The target is a CpXC domain-containing protein from Actinomycetes, shown here as one chain, which may be a single domain of it: MTEFGCARCSGEDALTALAFCTTRLNKTHRLVERSHFSISLRRCPECGQSFAAIFTEFVDTSGGEDAQYFDFVPLTTAEVSTLAAQGARIDLAELGALGSVRRRLSSSWPTGGEKEIAWRTDSLSVREGH
The binder is a nanobody of 116 residues, and its starting sequence is: EVQLVESGGGLVQAGGSLGLSCSASGLRFRSHEMGWYRQAPGKQREFVARIRSPRNIKYADTVKGRFTISRDNAKNTVYLQMNSLKPEDTAVYYCSSENIFDLNYWGQGTLVTVSS

Structure prediction before any mutation:
């Protein structure tokens, strides 16, 4: 039994969940929207589960392999309210801590590395891209 | 809308060469890994080559040393240079792209026929 979400947004197969989450979640808030860094709150239309959707990009000007990271961190209703109230002043360390203590959906594509899509429970360090 | 359009297919004799190109639109090209797959009649589609950057290229063992993949980000185009062609290289060749969201796009394919 998952603590968050439904079979569509939070099912065991990370590839299937990612396809759903990237195309079907409703964006409810735009907290940070910069060229290489964004944070939005999104909500599953099937079950109402909210997520923080975090995109970070580090431009690779010399090699053309921009490092890209995309994470969906499931949120409780209280956490949605807290993050929405912070807005653009969101505490990135606190957000990372939330993503580090629960299963999150991750797509990771480092410079020189392979793209990896998985449900992860390890540490999340949220940093602004450039 | 994303479009991938292949060109350059045709009939060529064994031992010959052929260059394929794939023009992409509707996407941020530099953010995509580009690739080529092929499908011969009655067979499964198989990987041929993929490129993220000039330093990050992979080939199927069956084409290593004979095929060269390259890309021109200014032209939103990926290329496949095929040398020392063999009859077993006969297939429809498909251009592909993939991004961080695991959204995969495919072209309609271009036929390459290698005659004896």
């Amino acid at each position: 039994m998952t603590e968050f979400g439904c079979a569509r947004c939070s099912g065991e197969d990370a590839l299937t969940a990612l396809a759903f989450c990237t195309t079907r979640l409703n964006k409810t808030h735009r907290l940070v929207e910069r060229s290489h860094f964004s944070i939005s709150l999104r909500r599953c239309p099937e079950c109402g589960q909210s997520f923080a959707a975090i995109f970070t990009e580090f431009v690779d000007t010399s090699g053309g392999e921009d490092a890209q990271y995309f994470d969906f961190v499931p949120l409780t209703t209280a956490e949605v309210s807290t993050l929405a109230a912070q807005g653009a002043r969101i505490d990135l360390a606190e957000l990372g801590a939330l993503g580090s203590v629960r299963r999150r959906l991750s797509s990771s594509w480092p410079t020189g590395g392979e793209k990896e899509i998985a449900w992860r429970t390890d540490s999340l360090s949220v940093r602004e891209g450039h | 809308e994303v479009q991938l359009v292949e060109s350059g297919g045709g009939l060529v004799q064994a031992g010959g060469s052929l260059g394929l190109s794939c023009s992409a639109s509707g996407l941020r090209f530099r953010s995509h890994e580009m690739g080529w797959y092929r499908q011969a009649p009655g067979k499964q589609r198989e990987f041929v080559a993929r490129i993220r950057s000039p330093r990050n290229i992979k080939y199927a063992d069956t084409v290593k040393g004979r095929f060269t993949i390259s890309r021109d980000n200014a032209k939103n185009t990926v290329y496949l240079q095929m040398n020392s062609l063999k009859p077993e290289d006969t297939a429809v060749y498909y251009c592909s792209s993939e991004n961080i969201f695991d959204l995969n796009y495919w072209g309609q394919g271009t036929l390459v026929t290698v005659s004896s």

Both chains are numbered sequentially from the first residue shown, so nanobody positions do not follow an antibody numbering scheme. Everything below, structures and outcomes alike, is computed; none of it is a laboratory result.

The site on the target has three characters. One part is acidic: Glu57, Glu65, Asp66 and Glu114. Another is greasy and partly aromatic: Phe55, Tyr69, Phe70 and Trp109 on strands, with Leu18 and Thr22 on a nearby helix. Between them lie small or polar residues, among them Gln68, Ser107, Gly112 and Gly113, and one basic residue, Lys115.

The starting nanobody meets the acidic part with arginines from CDR1 and CDR2, and the greasy part with Ile100 and Phe101 of CDR3. It is the first reference. Each mutant below is compared with the reference of the moment, and replaces it only if it ranks higher.

How does the reference respond to R52Y + N56T, two edits in CDR2?

The R52Y + N56T mutant scores below the reference, which stays. The binder's Arg52 packs on Glu65 and Trp109, forms a salt bridge with Glu65, and hydrogen-bonds to the backbone of Asp66, Trp109, Pro110 and Gly113. Tyr52 keeps the packing but only the Asp66 backbone bond. Thr56 keeps Asn56's hydrogen bond to Glu65 and loses its packing there. A new salt bridge from the binder's Arg55 to Glu65 does not make up the difference. Probably a neutral tyrosine cannot replace arginine's charge here, though the pair leaves each edit's share open.

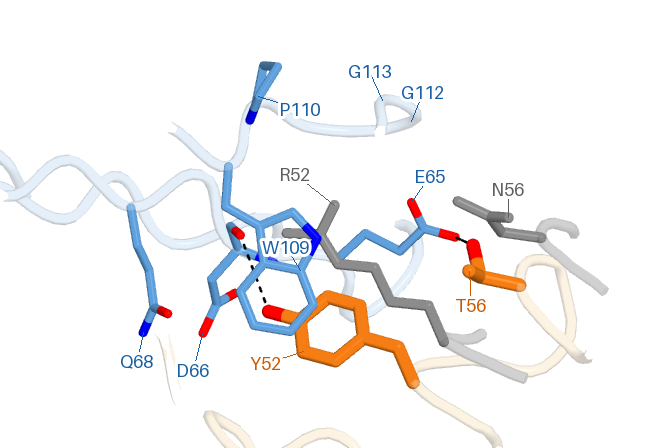
Close-up of R52Y with N56T, old side chains gray, new ones orange, and target residues including Glu65, Asp66 and Trp109 in blue. Dashes in these pictures mark polar contacts in a single prediction; the description keeps to bonds found in a majority of the models.

What about R30H + I100N, one edit in CDR1 and one in CDR3?

This mutant ranks far lower, and the reference stays. Arg30 forms a salt bridge with the target's Asp66. Ile100 packs on Phe55, Gln68, Tyr69, Phe70 and Ser107, and its backbone hydrogen-bonds to Ser107. The mutant's predicted placement is too uncertain to read new contacts from. Polar asparagine is likely a poor match for such greasy surroundings, but the histidine may share the blame.

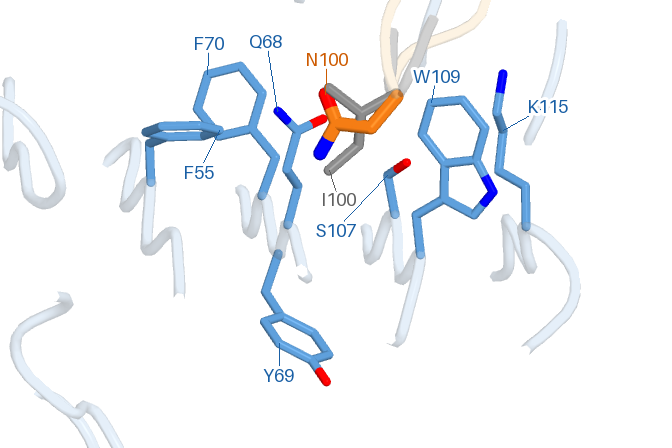
Close-up of I100N beside the target's Phe55, Tyr69, Phe70 and Trp109.

If position 100 stays greasy but grows, as in I100F, what follows?

I100F is expected to reduce affinity strongly, so the reference is unchanged. This edit stands alone, so the drop belongs to it. Phenylalanine is as hydrophobic a choice as isoleucine, yet the prediction no longer settles on a dependable arrangement. A plausible reading is that the larger aromatic ring does not fit where isoleucine does.

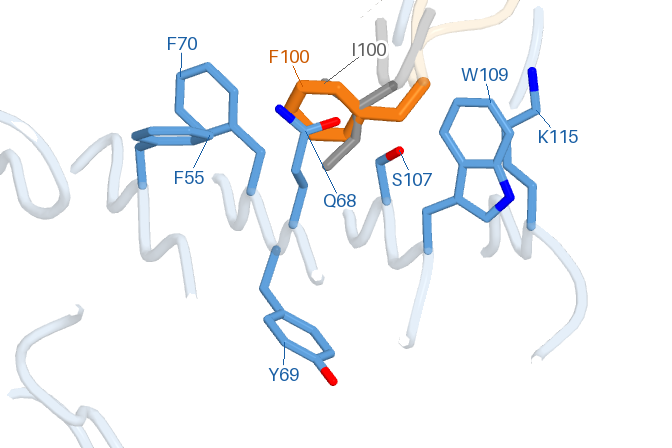
Close-up of I100F beside the target's Phe55, Tyr69, Phe70 and Trp109.

How does K58P + F101Y fare, with one edit in CDR2 and one in CDR3?

The K58P + F101Y mutant ranks below the reference, which is kept. Lys58 forms a salt bridge with the target's Glu114; Pro58 makes no lasting contact. Tyr101 packs on Thr22 and Phe70 just as Phe101 does. Arg55 gains a salt bridge with Glu65. The visible loss is at position 58, where proline has no charge to offer Glu114, but this pair alone cannot settle which edit costs more.

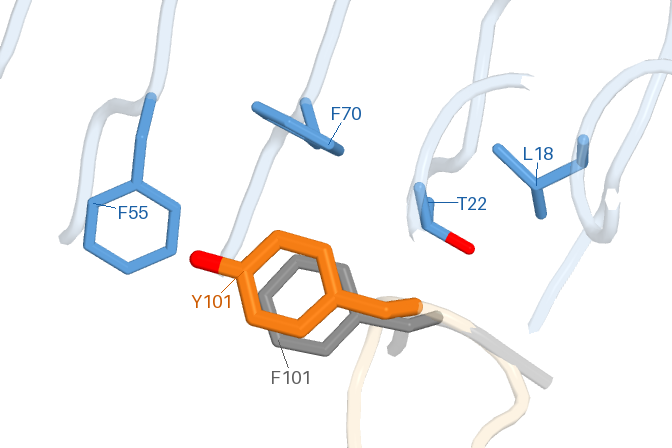
Close-up of F101Y near the target's Leu18, Thr22, Phe55 and Phe70.

What does E98S do, when Glu98 in CDR3 faces a lysine?

E98S scores above the reference and becomes the new one. Glu98 makes a salt bridge with the target's Lys115, while Ser98 makes a hydrogen bond to the same lysine. Nearby, Ile100 now packs on Ser108 and Trp109 and gives up Tyr69 and Phe70. On paper, trading a salt bridge for a hydrogen bond looks like a loss, so the contacts do not really explain the gain.

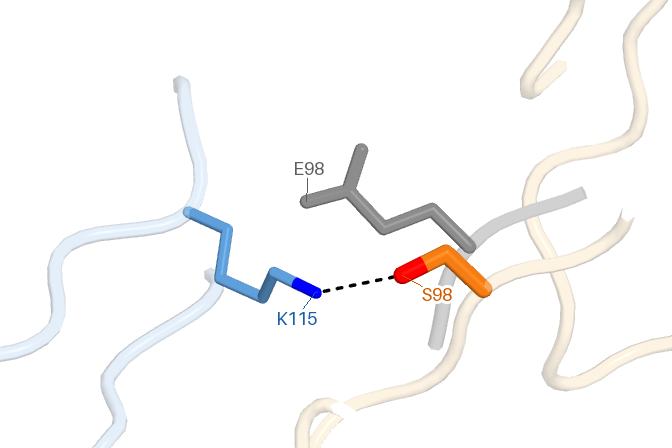
Close-up of E98S beside the target's Lys115.

With Ser98 in place, how does S31N + D102S do, in CDR1 and CDR3?

The S31N + D102S mutant is expected to enhance affinity, and it is carried forward. Ser31 only grazes Glu57, Gln68 and Trp109; Asn31 hydrogen-bonds to the target's Asp66 and packs on Gln68. Asp102 gives up a salt bridge with Lys115 and packing on Ile117, and Ser102 packs on Leu18 instead. Some contacts elsewhere go too, including Ser98's hydrogen bond to Lys115. Asparagine's longer polar side chain may account for part of the gain, but the pair does not divide the credit.

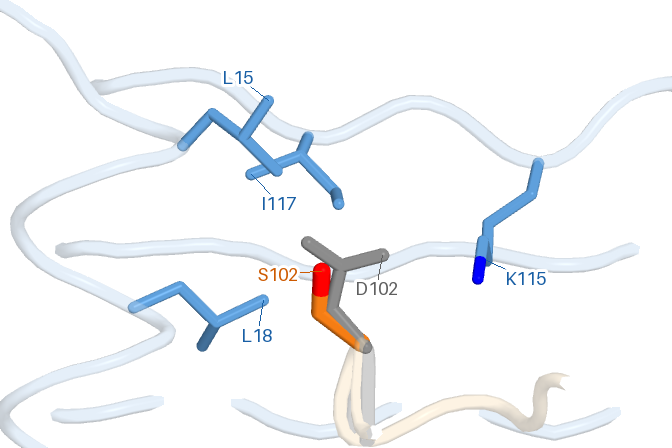
Close-up of D102S near the target's Leu15, Leu18, Lys115 and Ile117.

Can more positive charge help, through S53R + S98R in CDR2 and CDR3?

S53R + S98R ranks far below the reference, which stays. Ser53 hydrogen-bonds to and packs on the target's Glu65; Ser98 lies only lightly against Trp109 and Lys115. No trustworthy placement emerges for either arginine. At position 98, arginine would bring positive charge towards Lys115, a likely source of repulsion. How much of the fall comes from position 53 is unknown.

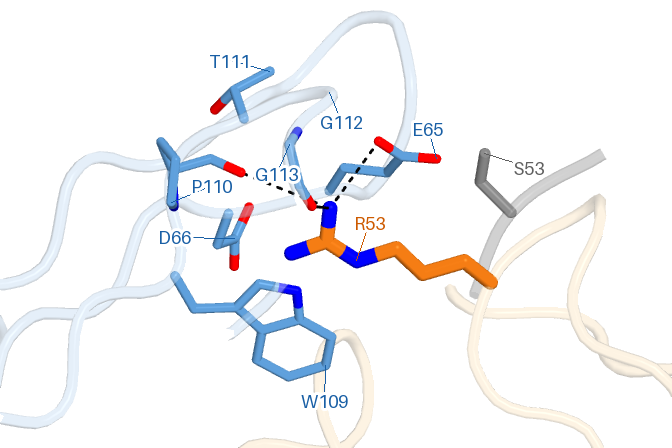
Close-up of S53R near the target's Glu65, Asp66, Trp109 and Gly112.

What if Asn31 becomes hydrophobic, as N31M?

N31M scores far below the reference, which remains. Met31 still packs on the target's Gln68 and adds Phe55, but the hydrogen bond to Asp66 is gone. Elsewhere, Arg30 packs on Asp66 and Asn56 on Glu65, Ile100 touches Tyr69, and Arg50 loses its salt bridge with Glu114. More packing does not rescue the mutant. Methionine cannot offer the polar contact that Asp66 seems to favor.

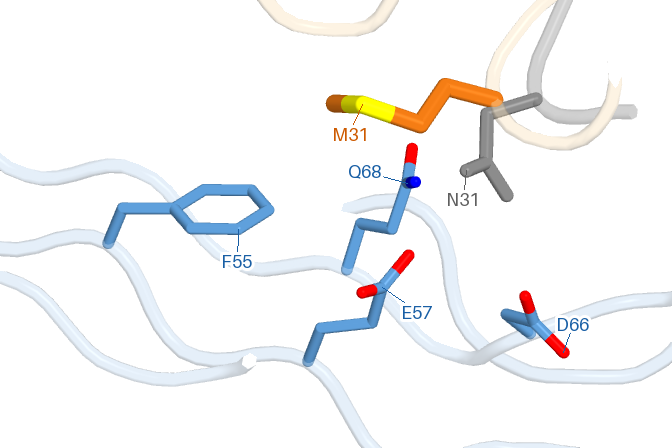
Close-up of N31M beside the target's Phe55, Glu57, Asp66 and Gln68.

And if Asn31 returns to the original serine, N31S?

N31S ranks lower than the reference, though not by the wide margin of N31M, and is not kept. Ser31 drops the hydrogen bond to Asp66 and the packing on Gln68, leaving glancing contact with Glu57, Gln68 and Trp109. Serine is polar but shorter, which probably leaves it out of useful reach. Because this edit is alone, it shows that Asn31 contributes to the reference's standing, which the earlier pair could not show.

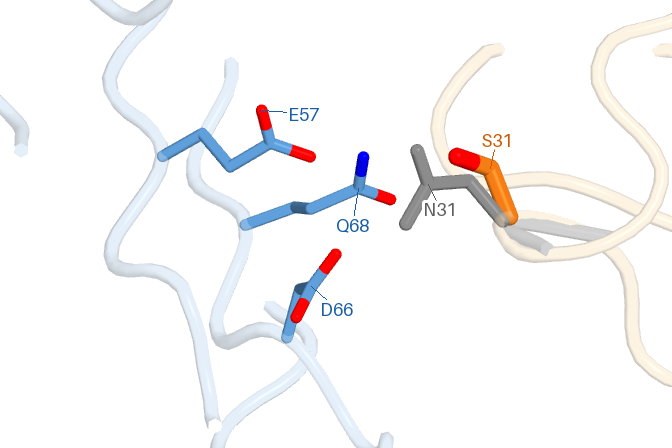
Close-up of N31S beside the target's Glu57, Asp66 and Gln68.

How does R52F + I100Q fare, in CDR2 and CDR3?

R52F + I100Q is expected to reduce affinity by a large margin, and the reference holds. It puts at risk Arg52's salt bridge with Glu65 and its bonds to the target's backbone, together with Ile100's packing on Gln68, Ser107, Ser108 and Trp109. The mutant's own pose is not reliable enough to say what replaces them. Phenylalanine carries no charge for Glu65, and glutamine is more polar than its greasy neighbors would suggest; either or both could matter.

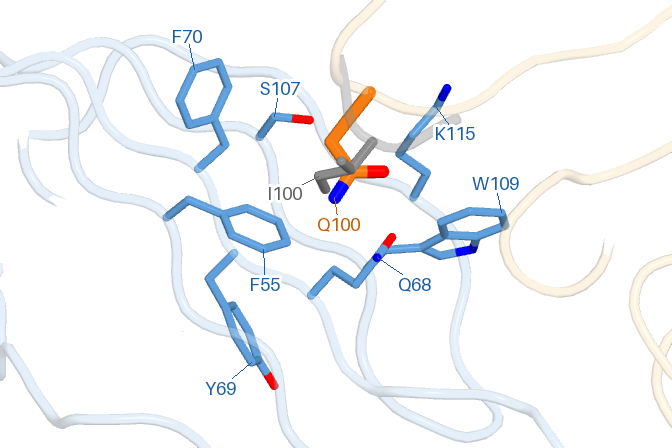
Close-up of I100Q, laid onto the earlier design's pose, with the target's Phe55, Tyr69, Phe70 and Trp109.

What comes of N56M + S102G, again pairing CDR2 with CDR3?

The N56M + S102G mutant ranks higher and becomes the new reference. Asn56 makes only faint contact with the target's Glu65 and Gly113, whereas Met56 packs on Gly112 and Gly113. Gly102 gives up the packing on Leu18 and makes only light contact around the helix. Ser98 regains its hydrogen bond to Lys115, Ile100 adds Tyr69, and Leu103 packs on Thr22, while Asn99's backbone bond to Lys115 disappears. Methionine's larger hydrophobic surface may help over the glycines, but the two edits are not separated.

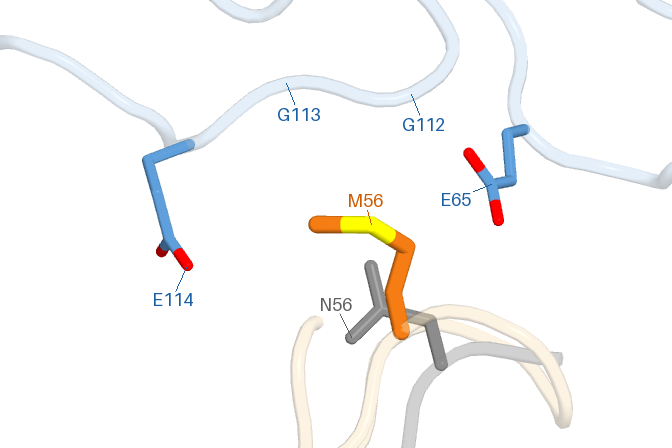
Close-up of N56M beside the target's Glu65, Gly112, Gly113 and Glu114.

What does F101Y do on its own?

F101Y scores level with the reference, so nothing changes hands. Tyr101 keeps the backbone hydrogen bond to the target's Thr22 and the packing on Phe55 and Phe70, and adds packing on Thr22. Asn99 regains its backbone bond to Lys115, while Ile100 leaves Trp109. The aromatic ring is retained, which likely explains the tolerance. The result also hints that K58P was the costlier half of the earlier pair, with the caution that the reference has changed since.

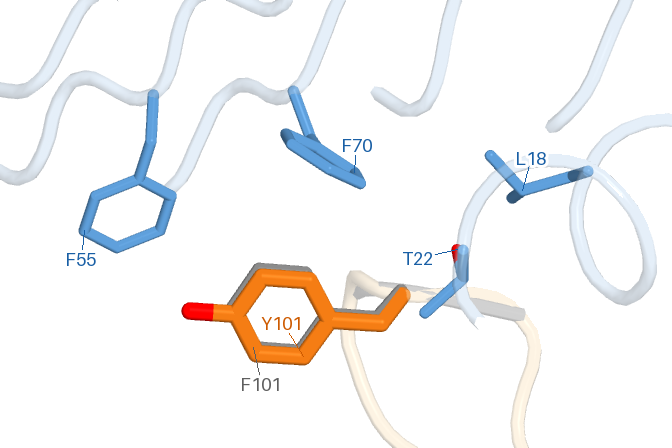
Close-up of F101Y in the later reference, near the target's Leu18, Thr22, Phe55 and Phe70.

And M56Q + F101L, which alters the CDR2 methionine and the CDR3 phenylalanine?

M56Q + F101L ranks below the reference, which stays. Gln56 packs on the target's Glu65 and hydrogen-bonds to the backbone of Gly112 and Gly113, replacing Met56's packing on those glycines. Leu101 keeps the backbone bond to Thr22 and packs on Thr22 and Phe70, but loses Phe55. Ile100 also loses Tyr69. Leucine lacks the aromatic ring shared by the two better-tolerated residues, a possible reason, though the glutamine could equally be at fault.

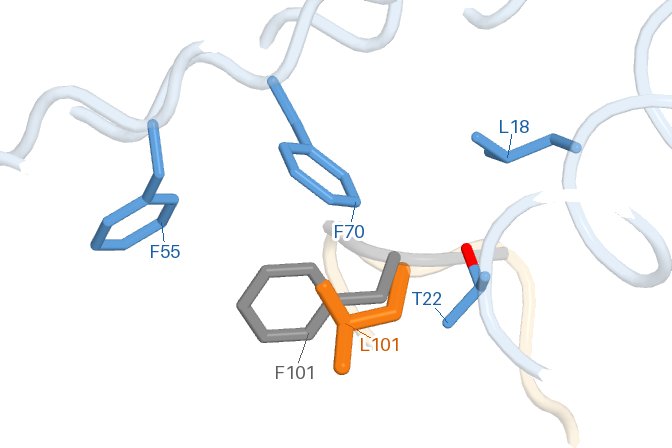
Close-up of F101L near the target's Leu18, Thr22, Phe55 and Phe70.

How does R28S + S98R do, removing one arginine and adding another?

R28S + S98R scores far below the reference and is set aside. Arg28 forms a salt bridge with the target's Glu57, which a neutral serine cannot do. Ser98 hydrogen-bonds to Lys115, and arginine there would set like charges near each other. Both changes look unfavorable on charge, but the predicted pose is too unsure to apportion the loss.

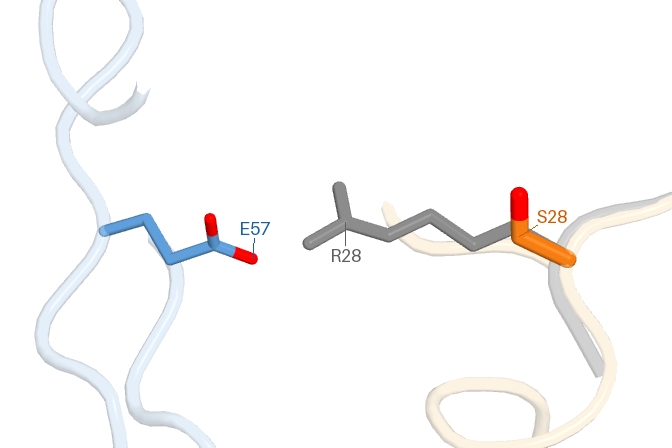
Close-up of R28S, laid onto the earlier design's pose, beside the target's Glu57.

What if Ser53 turns acidic, as S53D?

S53D is expected to reduce affinity greatly, and the reference stands. Ser53's hydrogen bond to Glu65 and packing on it give way to an aspartate sitting close to that glutamate. Arg30 gains a hydrogen bond to the backbone of Gly64, but Asn31 loses its bond to Asp66. Two negative charges side by side probably repel, and with only one edit made, the loss is its own.

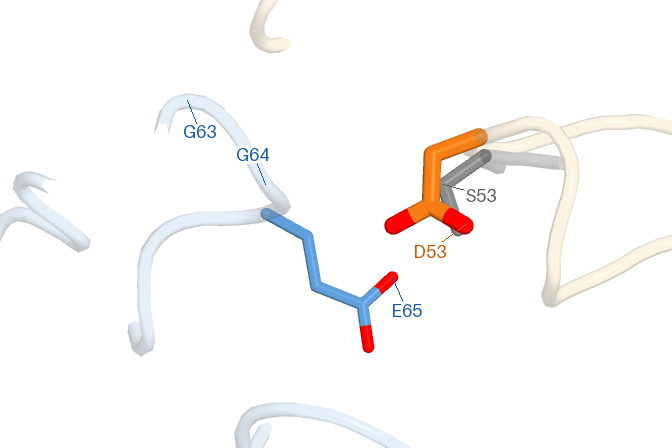
Close-up of S53D beside the target's Gly63, Gly64 and Glu65.

Does E33S + S53N fare differently, with a neutral residue at both positions?

E33S + S53N ranks far lower than the reference, which is kept. At the edited positions little seems to change: Ser33 still packs on the target's Trp109 and no longer brings a negative charge near Glu114, while Asn53 keeps both the hydrogen bond and the packing on Glu65. The losses are elsewhere. Arg50 drops its salt bridge with Glu114, and Arg52 its bonds to the backbone of Pro110 and Gly113. Those may underlie the fall, but why they vanish is unclear, as is each edit's share.

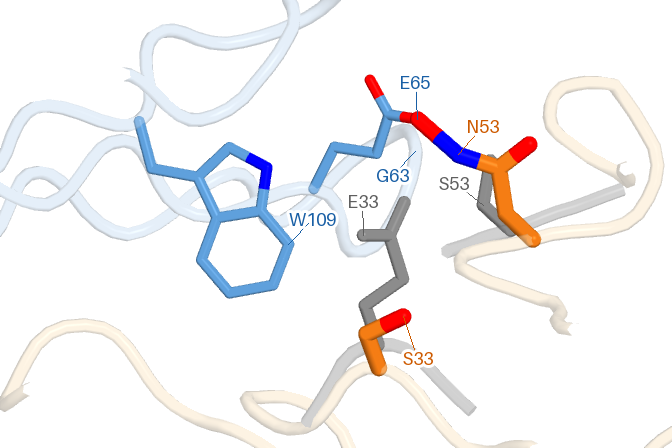
Close-up of S53N and E33S beside the target's Gly63, Glu65 and Trp109.

What does N99S + N104D do, at two CDR3 positions?

N99S + N104D comes out about even with the reference, which is therefore retained. Ser99 grazes the target's Lys115 just as Asn99 does, and neither Asn104 nor Asp104 holds a lasting contact. Nearby, Glu33 gains a salt bridge with Lys115, Ile100 swaps Trp109 for Phe70, and Leu103 adds Ala19. Positions that touch the target so little plausibly have little to lose.

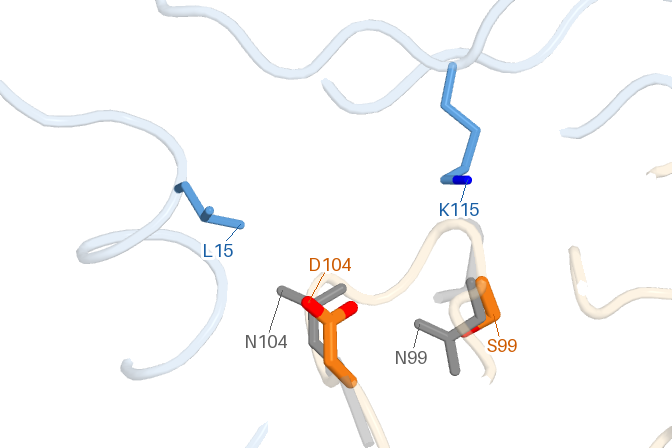
Close-up of N99S and N104D near the target's Leu15 and Lys115.

The best design is therefore the N56M + S102G mutant. It differs from the starting nanobody at four positions, now Asn31, Met56, Ser98 and Gly102, and it ranks far above the start, with a confidently predicted interface: EVQLVESGGGLVQAGGSLGLSCSASGLRFRNHEMGWYRQAPGKQREFVARIRSPRMIKYADTVKGRFTISRDNAKNTVYLQMNSLKPEDTAVYYCSSSNIFGLNYWGQGTLVTVSS

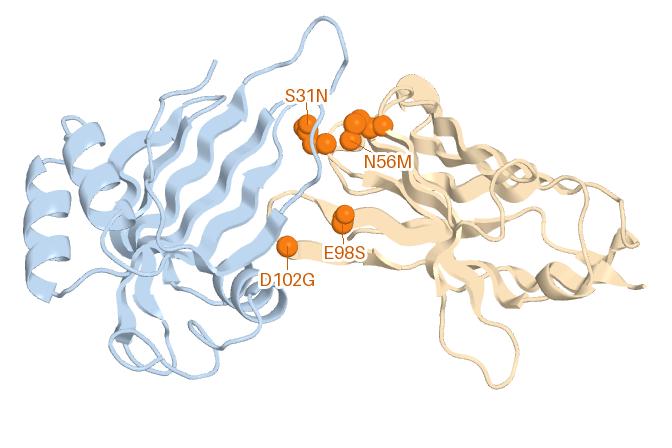
The whole final complex, target pale blue and binder pale orange, with the side chains that differ from the start as orange spheres.

What, then, does this target want from a binder? The predictions favor positive charge facing its acidic part. Arg28 pairs with Glu57, Arg30 with Asp66, Arg50 with Glu114, and Arg52 with Glu65 while also gripping the backbone. Replacing Arg28, Arg30 or Arg52 always accompanies a loss, but only ever alongside another edit, so their individual weight is uncertain; Arg50 is never changed.

Position 31 wants asparagine, polar and long enough to reach Asp66 and Gln68: both serine and methionine fall short as single edits. Position 53 favors a small, neutral serine. Aspartate is clearly poor there, while arginine and asparagine fail only in pairs. Position 100 wants isoleucine; phenylalanine alone is far worse, and the polar replacements fall in company. Position 101 accepts phenylalanine or tyrosine, with leucine doubtful.

Near Lys115, serine at position 98 is preferred to glutamate, and arginine there appears in two poor pairs. Methionine at 56 and a small residue at 102 belong to improved designs, but neither is proven alone. Above all, the predictions advise against adding negative charge beside Glu65, enlarging position 100, or trading Asn31's polar contact for grease.